# Antibody Fv variants against a Borreliaceae ribosomal subunit interface protein

The starting design was an antibody Fv that sat across strands, loops and lysine-rich helical segments of the ribosomal subunit interface protein from Borreliaceae.

Target sequence: MEPKIQTVNYSLNENEKNFILKKLEKFDTHIKKHIDNLKITIKKEHELFKLDAHIHFNWGKIIHIREDGKILLNLIDSAIARLYKTATKEKEKKNNK

Starting design: VH: QVQLVQSGAEVKKPGASVKVSCKAFGYTFTSYPMHWVRQAPGQGLEWVGWIDPDDGDTRYAQKFQGRVTMTRDTSISTAYMELSRLRSDDTAVYYCARPGFSKGKYTVSWGQGTMVTVSS VL: DIQMTQSPSSVSASVGDRVTIACQASQYVDIQLNWYQQRPGKAPQLLIYAASYLASGVPSRFSGSGSGTDFTLTINSLQPEDFATYYCQQMDVPPNTFGGGTKLEIK

Structure prediction before any mutation:
């Protein structure tokens, strides 16, 4: 899956961009096929990074994840782990009778 | 662009069944659940159910459980909704709908609707 | 099934007025709420998704707010084309139930 990545007051280098892409690539195929669109916005305010992720699921549900942190790669790692956990939970809710 | 084309109007007697089709164009059919929504004349929208065309999994509103069956044929990108043991209060326009992106814009794409009339 | 209650069921207003429409869910649905506009004889059209996001091409006089169980659609400075019926729909868990609708009529 290919995320739409925006930045505000910051520019991602290739390592940071590849870090995002590699973590997303590790998602279970059953989860990835249900993500219609993923938008990630990374904003820097002074010494703080803020990450917003908008997840559009293919059945019409939309989830917003928001985190902040001082160390960008740690923030990305934490946010993507939470994104995966959230996507797994939402797929279970979709299928649960 | 996404387009959903539904089968034509139907007139049925109470106790019969009806099967409405919805053919999808302009996107990967198996990638998006198809919703079915009905609207009785002069009334509001009512969610009937959905089918995930990838694996055929379905969810139905409780009031239709046991009377509705949703299926699909992935070889012709077509979803179906069959409603059995029809009553006069099943008279409605039946829509298929697909939430999701179309031409890079988030929307819900709707079929044109299929009028089903149940009368003695 | 989650019950969606809309109020009012109808409202009369004039061009230029501000109108608010409420939608209440019987259970917590987070921000998982869509708003639709339906003109007579037409399929519904998406106005708002995820409680507050405008669908593409929707005029900025439309706005949505709320989370949890209580949601509001606001139309600022009504235009002649806004006289229609409006529906909410929860998207949190299937069945993805609709509200009963609010008919907006010209005064």
């Amino acid at each position: 899956m290919e995320p739409k990545i925006q930045t505000v007051n910051y520019s991602l280098n290739e390592n940071e961009k590849n870090f995002i892409l590699k973590k997303l690539e590790k998602f279970d195929t059953h989860i990835k096929k249900h993500i219609d669109n993923l938008k990630i916005t990374i904003k820097k305010e002074h010494e703080l990074f803020k990450l917003d992720a908008h997840i559009h699921f293919n059945w019409g549900k939309i989830i917003h994840i928001r985190e902040d942190g001082k160390i960008l790669l740690n923030l990305i790692d934490s946010a993507i782990a939470r994104l995966y956990k959230t996507a797994t939970k939402e797929k279970e809710k979709k299928n649960n009778k | 662009q996404v387009q959903l084309v539904q089968s034509g109007a139907e007139v049925k007697k109470p106790g019969a069944s009806v099967k409405v089709s919805c053919k999808a164009f302009g996107y990967t059919f198996t990638s998006y659940p198809m919703h079915w929504v009905r609207q009785a004349p002069g009334q509001g929208l009512e969610w009937v159910g959905w089918i995930d065309p990838d694996d055929g999994d379905t969810r139905y509103a409780q009031k239709f459980q046991g009377r509705v069956t949703m299926t699909r044929d992935t070889s012709i990108s077509t979803a179906y909704m069959e409603l059995s043991r029809l009553r006069s209060d099943d008279t409605a326009v039946y829509y298929c709908a697909r939430p999701g992106f179309s031409k890079g814009k988030y929307t819900v794409s709707w079929g044109q609707g299929t009028m089903v009339t149940v009368s003695s | 099934d989650i019950q969606m209650t809309q109020s009012p069921s109808s409202v009369s207003a004039s061009v230029g007025d501000r109108v608010t429409i409420a939608c209440q869910a019987s259970q917590y649905v987070d921000i998982q709420l869509n708003w639709y506009q339906q003109r007579p004889g037409k399929a519904p059209q998406l106005l708002i998704y995820a409680a507050s996001y405008l669908a593409s091409g929707v005029p900025s006089r439309f706005s949505g707010s709320g989370s949890g169980t209580d949601f509001t659609l606001t139309i600022n400075s009504l235009q002649p084309e806004d006289f229609a019926t409006y529906y909410c729909q929860q998207m949190d868990v299937p069945p993805n139930t609709f509200g009963g609708g609010t008919k907006l009529e010209i005064k």

Numbering runs sequentially along each chain. CDR-H1 lay against target D36, N58 and W59, while CDR-H2 aspartates paired with target K33 and K94. CDR-H3 and the region around CDR-L2 covered target H56 and I62, and CDR-L3 reached target K61 and K93. All structures and outcomes here came from computation, with no affinity measured. Each design was made from the baseline, meaning the best design up to that point, and compared with it.

## 1. Heavy-chain Y32M

In CDR-H1, Y32 hydrogen-bonded to target D36 and rested against D36 and N58. With methionine there, the design scored far below the baseline. No reliable pose emerged, so new contacts could not be assigned. Methionine has neither a ring nor a hydroxyl, and either loss may have mattered.

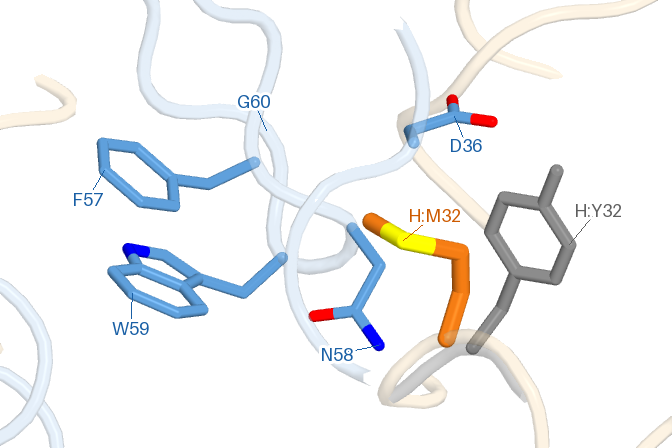
Heavy-chain Y32M laid onto the earlier pose, with the old side chain gray, the new one orange, and target D36, F57, N58, W59 and G60 blue. Dashes in these pictures mark polar contacts in a single prediction; a bond that most other predictions lack is treated as absent in the text.

## 2. Light-chain V93D

Aspartate replaced a CDR-L3 valine that leaned on target K93. This design came out ahead in the prediction and became the baseline. Light-chain D93 still lay against the lysine, without a salt bridge, and neighbouring D92 was no longer near the like charge of target E90. Extra negative charge probably suited this lysine-rich stretch, and reduced repulsion may also have helped.

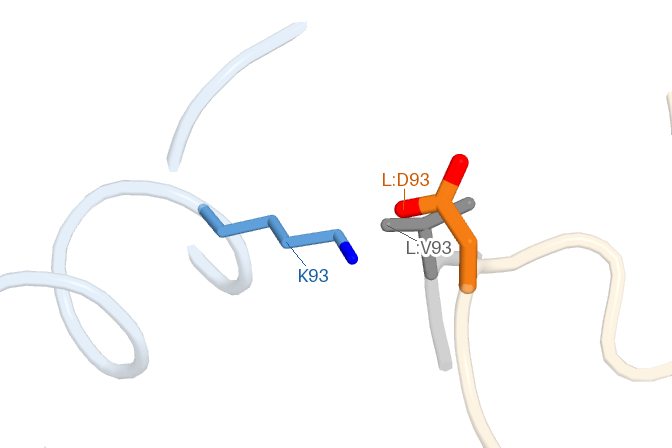
Light-chain V93D beside target K93.

## 3. Light-chain Y49E

The framework residue Y49 covered target H56 and I62. Its replacement with glutamate underperformed in silico and was dropped. E49 touched and hydrogen-bonded to target H56, but both it and heavy-chain Y106 lost contact with target I62. A polar bond apparently could not make up for a broad ring beside that hydrophobic side chain.

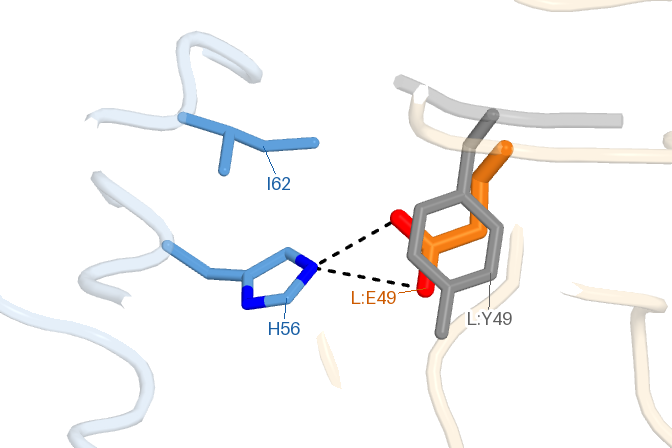
Light-chain Y49E with target H56 and I62.

## 4. Heavy-chain D54I

D54 of CDR-H2 formed a salt bridge with target K33. The isoleucine design was predicted to bind far more weakly, and the baseline stood. The Fv could not be placed with confidence, plausibly because the lysine now faced a hydrophobic group instead of an opposite charge.

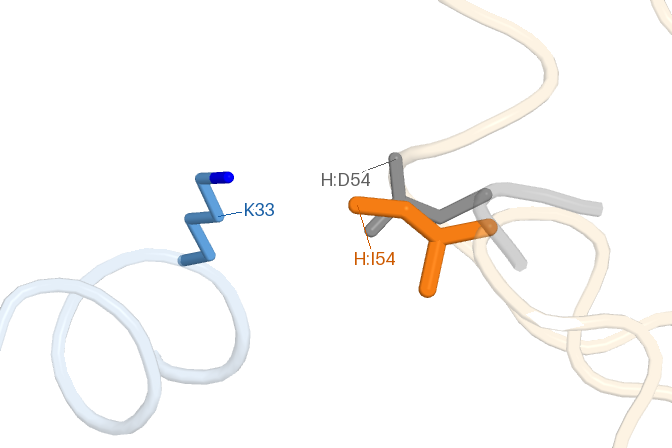
Heavy-chain D54I and target K33.

## 5. Light-chain Y53F

In CDR-L2, Y53 lay against target H54 and hydrogen-bonded to it. Phenylalanine scored about level with the baseline and was not kept. The ring contact survived without the hydrogen bond, suggesting that the hydroxyl contributed little.

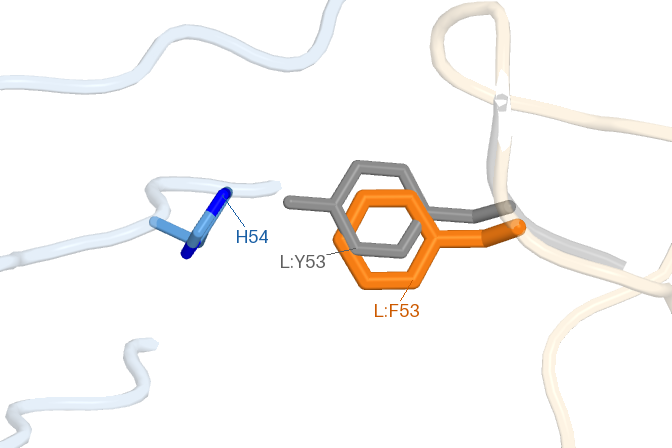
Light-chain Y53F next to target H54.

## 6. Heavy-chain F101P

F101 in CDR-H3 touched target D36, N37 and H56, and its backbone hydrogen-bonded to D36. Proline came out far behind in the prediction. It still touched target D36 but lost the bond and the other contacts, while light-chain Q32 stopped resting on target I62. Proline lacks an amide hydrogen and restricts the backbone, either of which could explain the result.

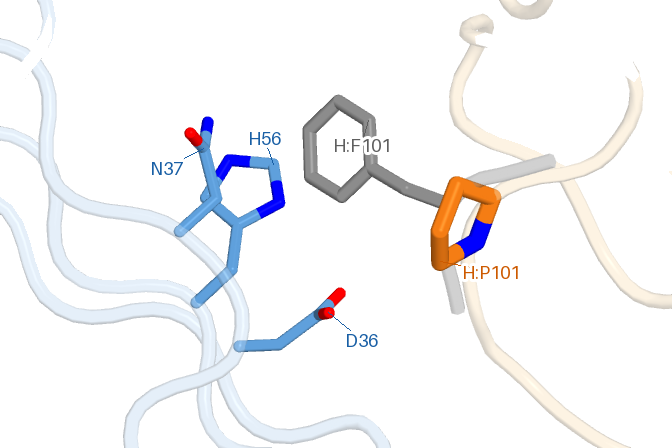
Heavy-chain F101P with target D36, N37 and H56.

## 7. Heavy-chain D57R and light-chain D92F

Heavy-chain D57 in CDR-H2 only grazed target N95. Light-chain D92 in CDR-L3 formed salt bridges with target K61 and K93, plus a backbone hydrogen bond to K61. With arginine and phenylalanine in their respective places, the design scored far below the baseline and gave no dependable pose. Losing the light-chain salt bridges was a likely cause, but an arginine near the target's lysines could also have hurt, and the effects were not separated.

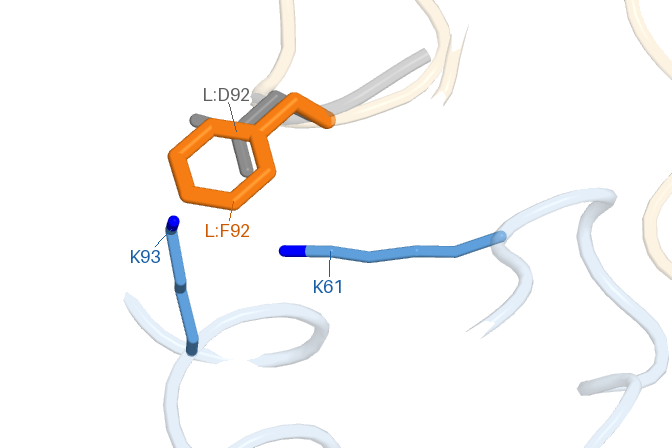
Light-chain D92F laid onto the earlier pose, with target K61 and K93.

## 8. Heavy-chain Y106Q and light-chain N96L

Heavy-chain Y106 in CDR-H3 rested on target H56 and I62, whereas light-chain N96 in CDR-L3 had no consistent target contact. Together, the replacements outperformed the baseline in silico, and both were carried forward.

Heavy-chain Q106 lay against target G60 and I62, and light-chain L96 still had no regular partner on the target. Heavy-chain D55 gained a salt bridge to target K33, and light-chain D92 a backbone hydrogen bond to target K93. Light-chain Q32 and A50 lost their packing against target I62, as did light-chain Y49 against target H56. The loops may have settled into a better fit, though neither replacement could be credited alone.

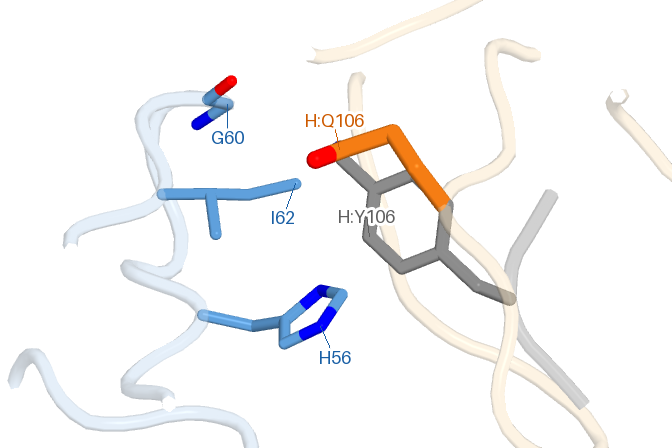
Heavy-chain Y106Q with target H56, G60 and I62.

## 9. Heavy-chain D57Q

This time D57, in marginal contact with target N95, was replaced on its own. The prediction was essentially unchanged, so aspartate stayed. Glutamine brushed the same residue just as lightly, suggesting that this CDR-H2 position did not require a negative charge.

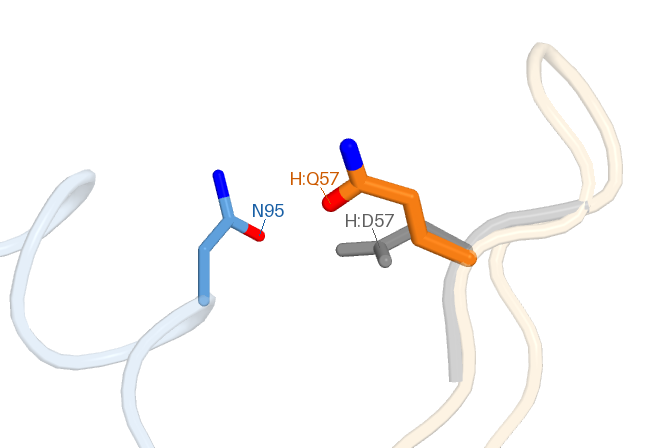
Heavy-chain D57Q near target N95.

## 10. Heavy-chain F101T

Threonine replaced the CDR-H3 phenylalanine that touched target D36, N37 and H56 and bonded to D36 through its backbone. The design was predicted to bind more tightly and became the baseline.

T101 kept all those contacts and added a side-chain hydrogen bond to target D36. Heavy-chain Q106 gained a hydrogen bond to target H56 while leaving G60, and the salt bridge from heavy-chain D55 to target K33 disappeared. Unlike proline, threonine preserved the backbone bond, and unlike phenylalanine it offered the aspartate a hydroxyl, which may explain their order.

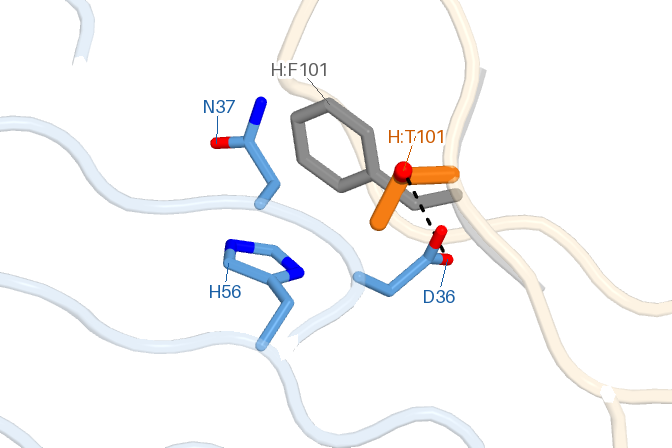
Heavy-chain F101T with target D36, N37 and H56.

## 11. Heavy-chain G104P

G104 in CDR-H3 only skimmed target N37 and H56. Proline there underperformed by a wide margin in silico and made no lasting target contact. Heavy-chain T101 lost its backbone bond to target D36, heavy-chain P99 left target G60, and heavy-chain D57 lost a salt bridge that the baseline had with target K97. New contacts from heavy-chain R59 and S102, to target N96 and H56 respectively, did not compensate. Glycine probably allowed a loop shape that proline could not adopt.

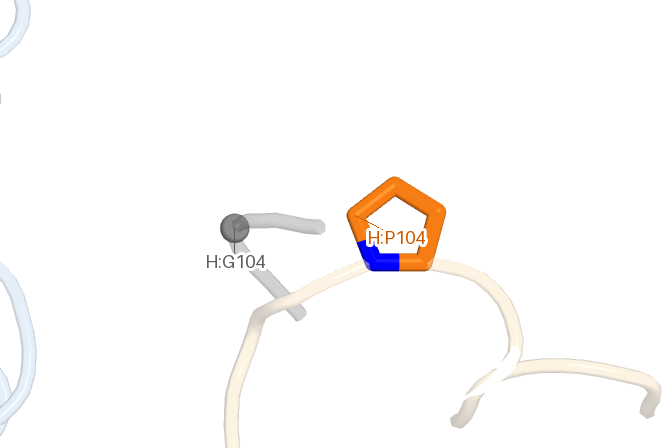
Heavy-chain G104P, with the old binder laid onto the new pose and no target residue close enough to draw.

## 12. Heavy-chain Q106N

In the baseline, Q106 hydrogen-bonded to target H56 and lay against I62. Asparagine, one methylene shorter, came out far behind in the prediction. It touched target H56 without the bond and no longer reached I62, while heavy-chain P99 lost contact with target W59. Reach seemed important, since tyrosine and glutamine had both extended to the isoleucine.

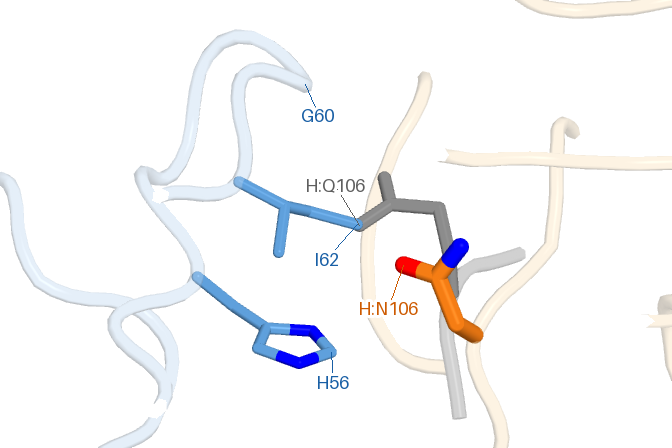
Heavy-chain Q106N with target H56, G60 and I62.

## 13. Heavy-chain G100Y

G100 of CDR-H3 made only glancing contact with target D36. Tyrosine scored on a par with the baseline and was not retained. It hardly touched the target either, but nearby contacts shifted. Heavy-chain T101 gave up its packing and side-chain bond with target D36 and bonded to H56. Heavy-chain Q106 traded its bond to target H56 for contact with G60, and heavy-chain D55 paired again with target K33. These changes may have cancelled out.

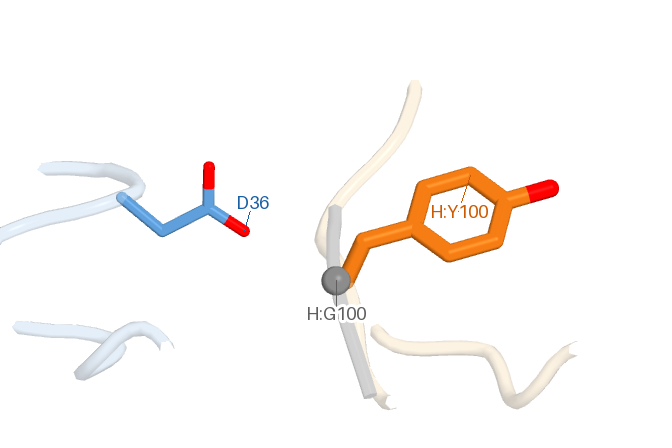
Heavy-chain G100Y near target D36.

## 14. Light-chain Q32N

In CDR-L1, Q32 rested on target K61 and hydrogen-bonded to the backbone of target I62. Asparagine made little difference in silico, leaving the baseline in place. It kept both interactions, although light-chain D92 lost its backbone bond to target K93. Either amide apparently had enough reach here.

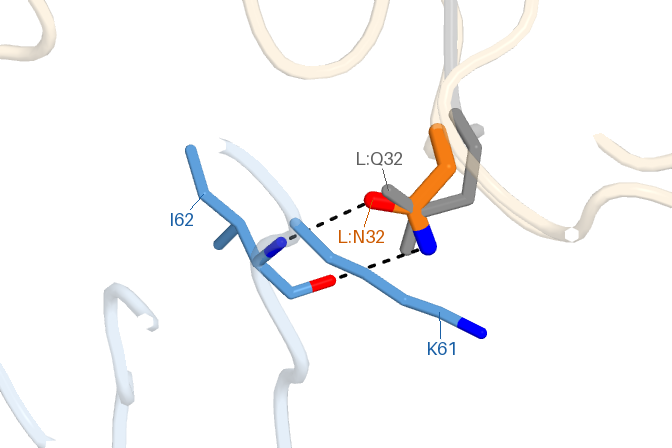
Light-chain Q32N with target K61 and I62.

## 15. Light-chain Y49G

In this baseline, framework Y49 again covered both target H56 and I62. The glycine design scored below it and was set aside. G49 barely reached target I62, and heavy-chain Q106 moved its hydrogen bond from target H56 to the G60 backbone. Light-chain A50 regained contact with target I62, and light-chain Y53 its bond to target H54. As with glutamate, losing the ring's coverage was the likely cost.

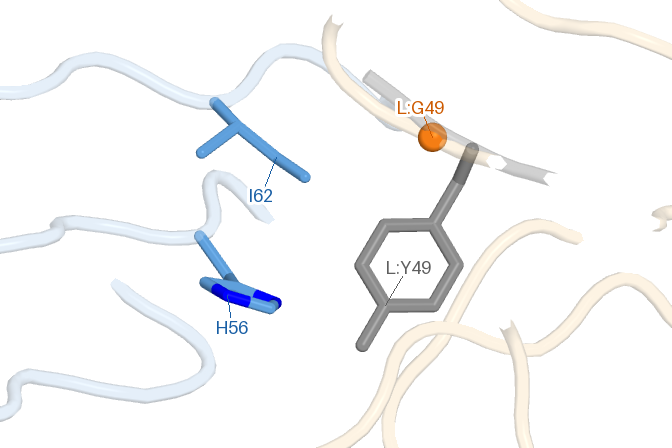
Light-chain Y49G with target H56 and I62.

## The best design and what the predictions favored

Design 10 was the best overall, scoring far above the start with a confidently predicted interface. It carried heavy-chain F101T and Y106Q with light-chain V93D and N96L.

Final sequence: VH: QVQLVQSGAEVKKPGASVKVSCKAFGYTFTSYPMHWVRQAPGQGLEWVGWIDPDDGDTRYAQKFQGRVTMTRDTSISTAYMELSRLRSDDTAVYYCARPGTSKGKQTVSWGQGTMVTVSS VL: DIQMTQSPSSVSASVGDRVTIACQASQYVDIQLNWYQQRPGKAPQLLIYAASYLASGVPSRFSGSGSGTDFTLTINSLQPEDFATYYCQQMDDPPLTFGGGTKLEIK

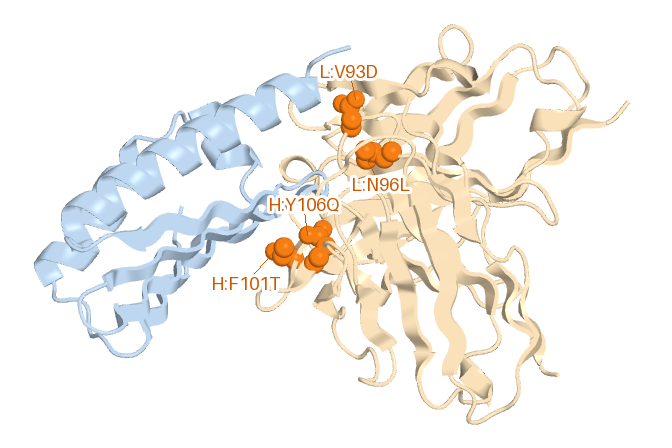
The whole final complex, with the target pale blue, the binder pale orange and side chains that differ from the start as orange spheres.

The predictions favored acidic residues facing the target's lysines: heavy-chain D54 at K33, light-chain D93 at K93, and probably light-chain D92 at K61 and K93. They favored tyrosine at heavy-chain 32, against target D36 and N58, and at light-chain 49, over target H56 and I62. In CDR-H3, they preferred threonine at 101, bonding to target D36, and a side chain at 106 long enough to reach target I62, with glutamine doing best alongside light-chain L96. Heavy-chain W50, D52 and R59 also engaged the target around K94 but were never varied.

Heavy-chain 57 and 100 and light-chain 32 and 53 tolerated the single replacements tried. The changes to avoid, by these predictions, were proline at heavy-chain 101 or 104, a shorter side chain at heavy-chain 106, loss of the ring at heavy-chain 32 or light-chain 49, and a hydrophobic residue in place of heavy-chain D54 or, less certainly, light-chain D92.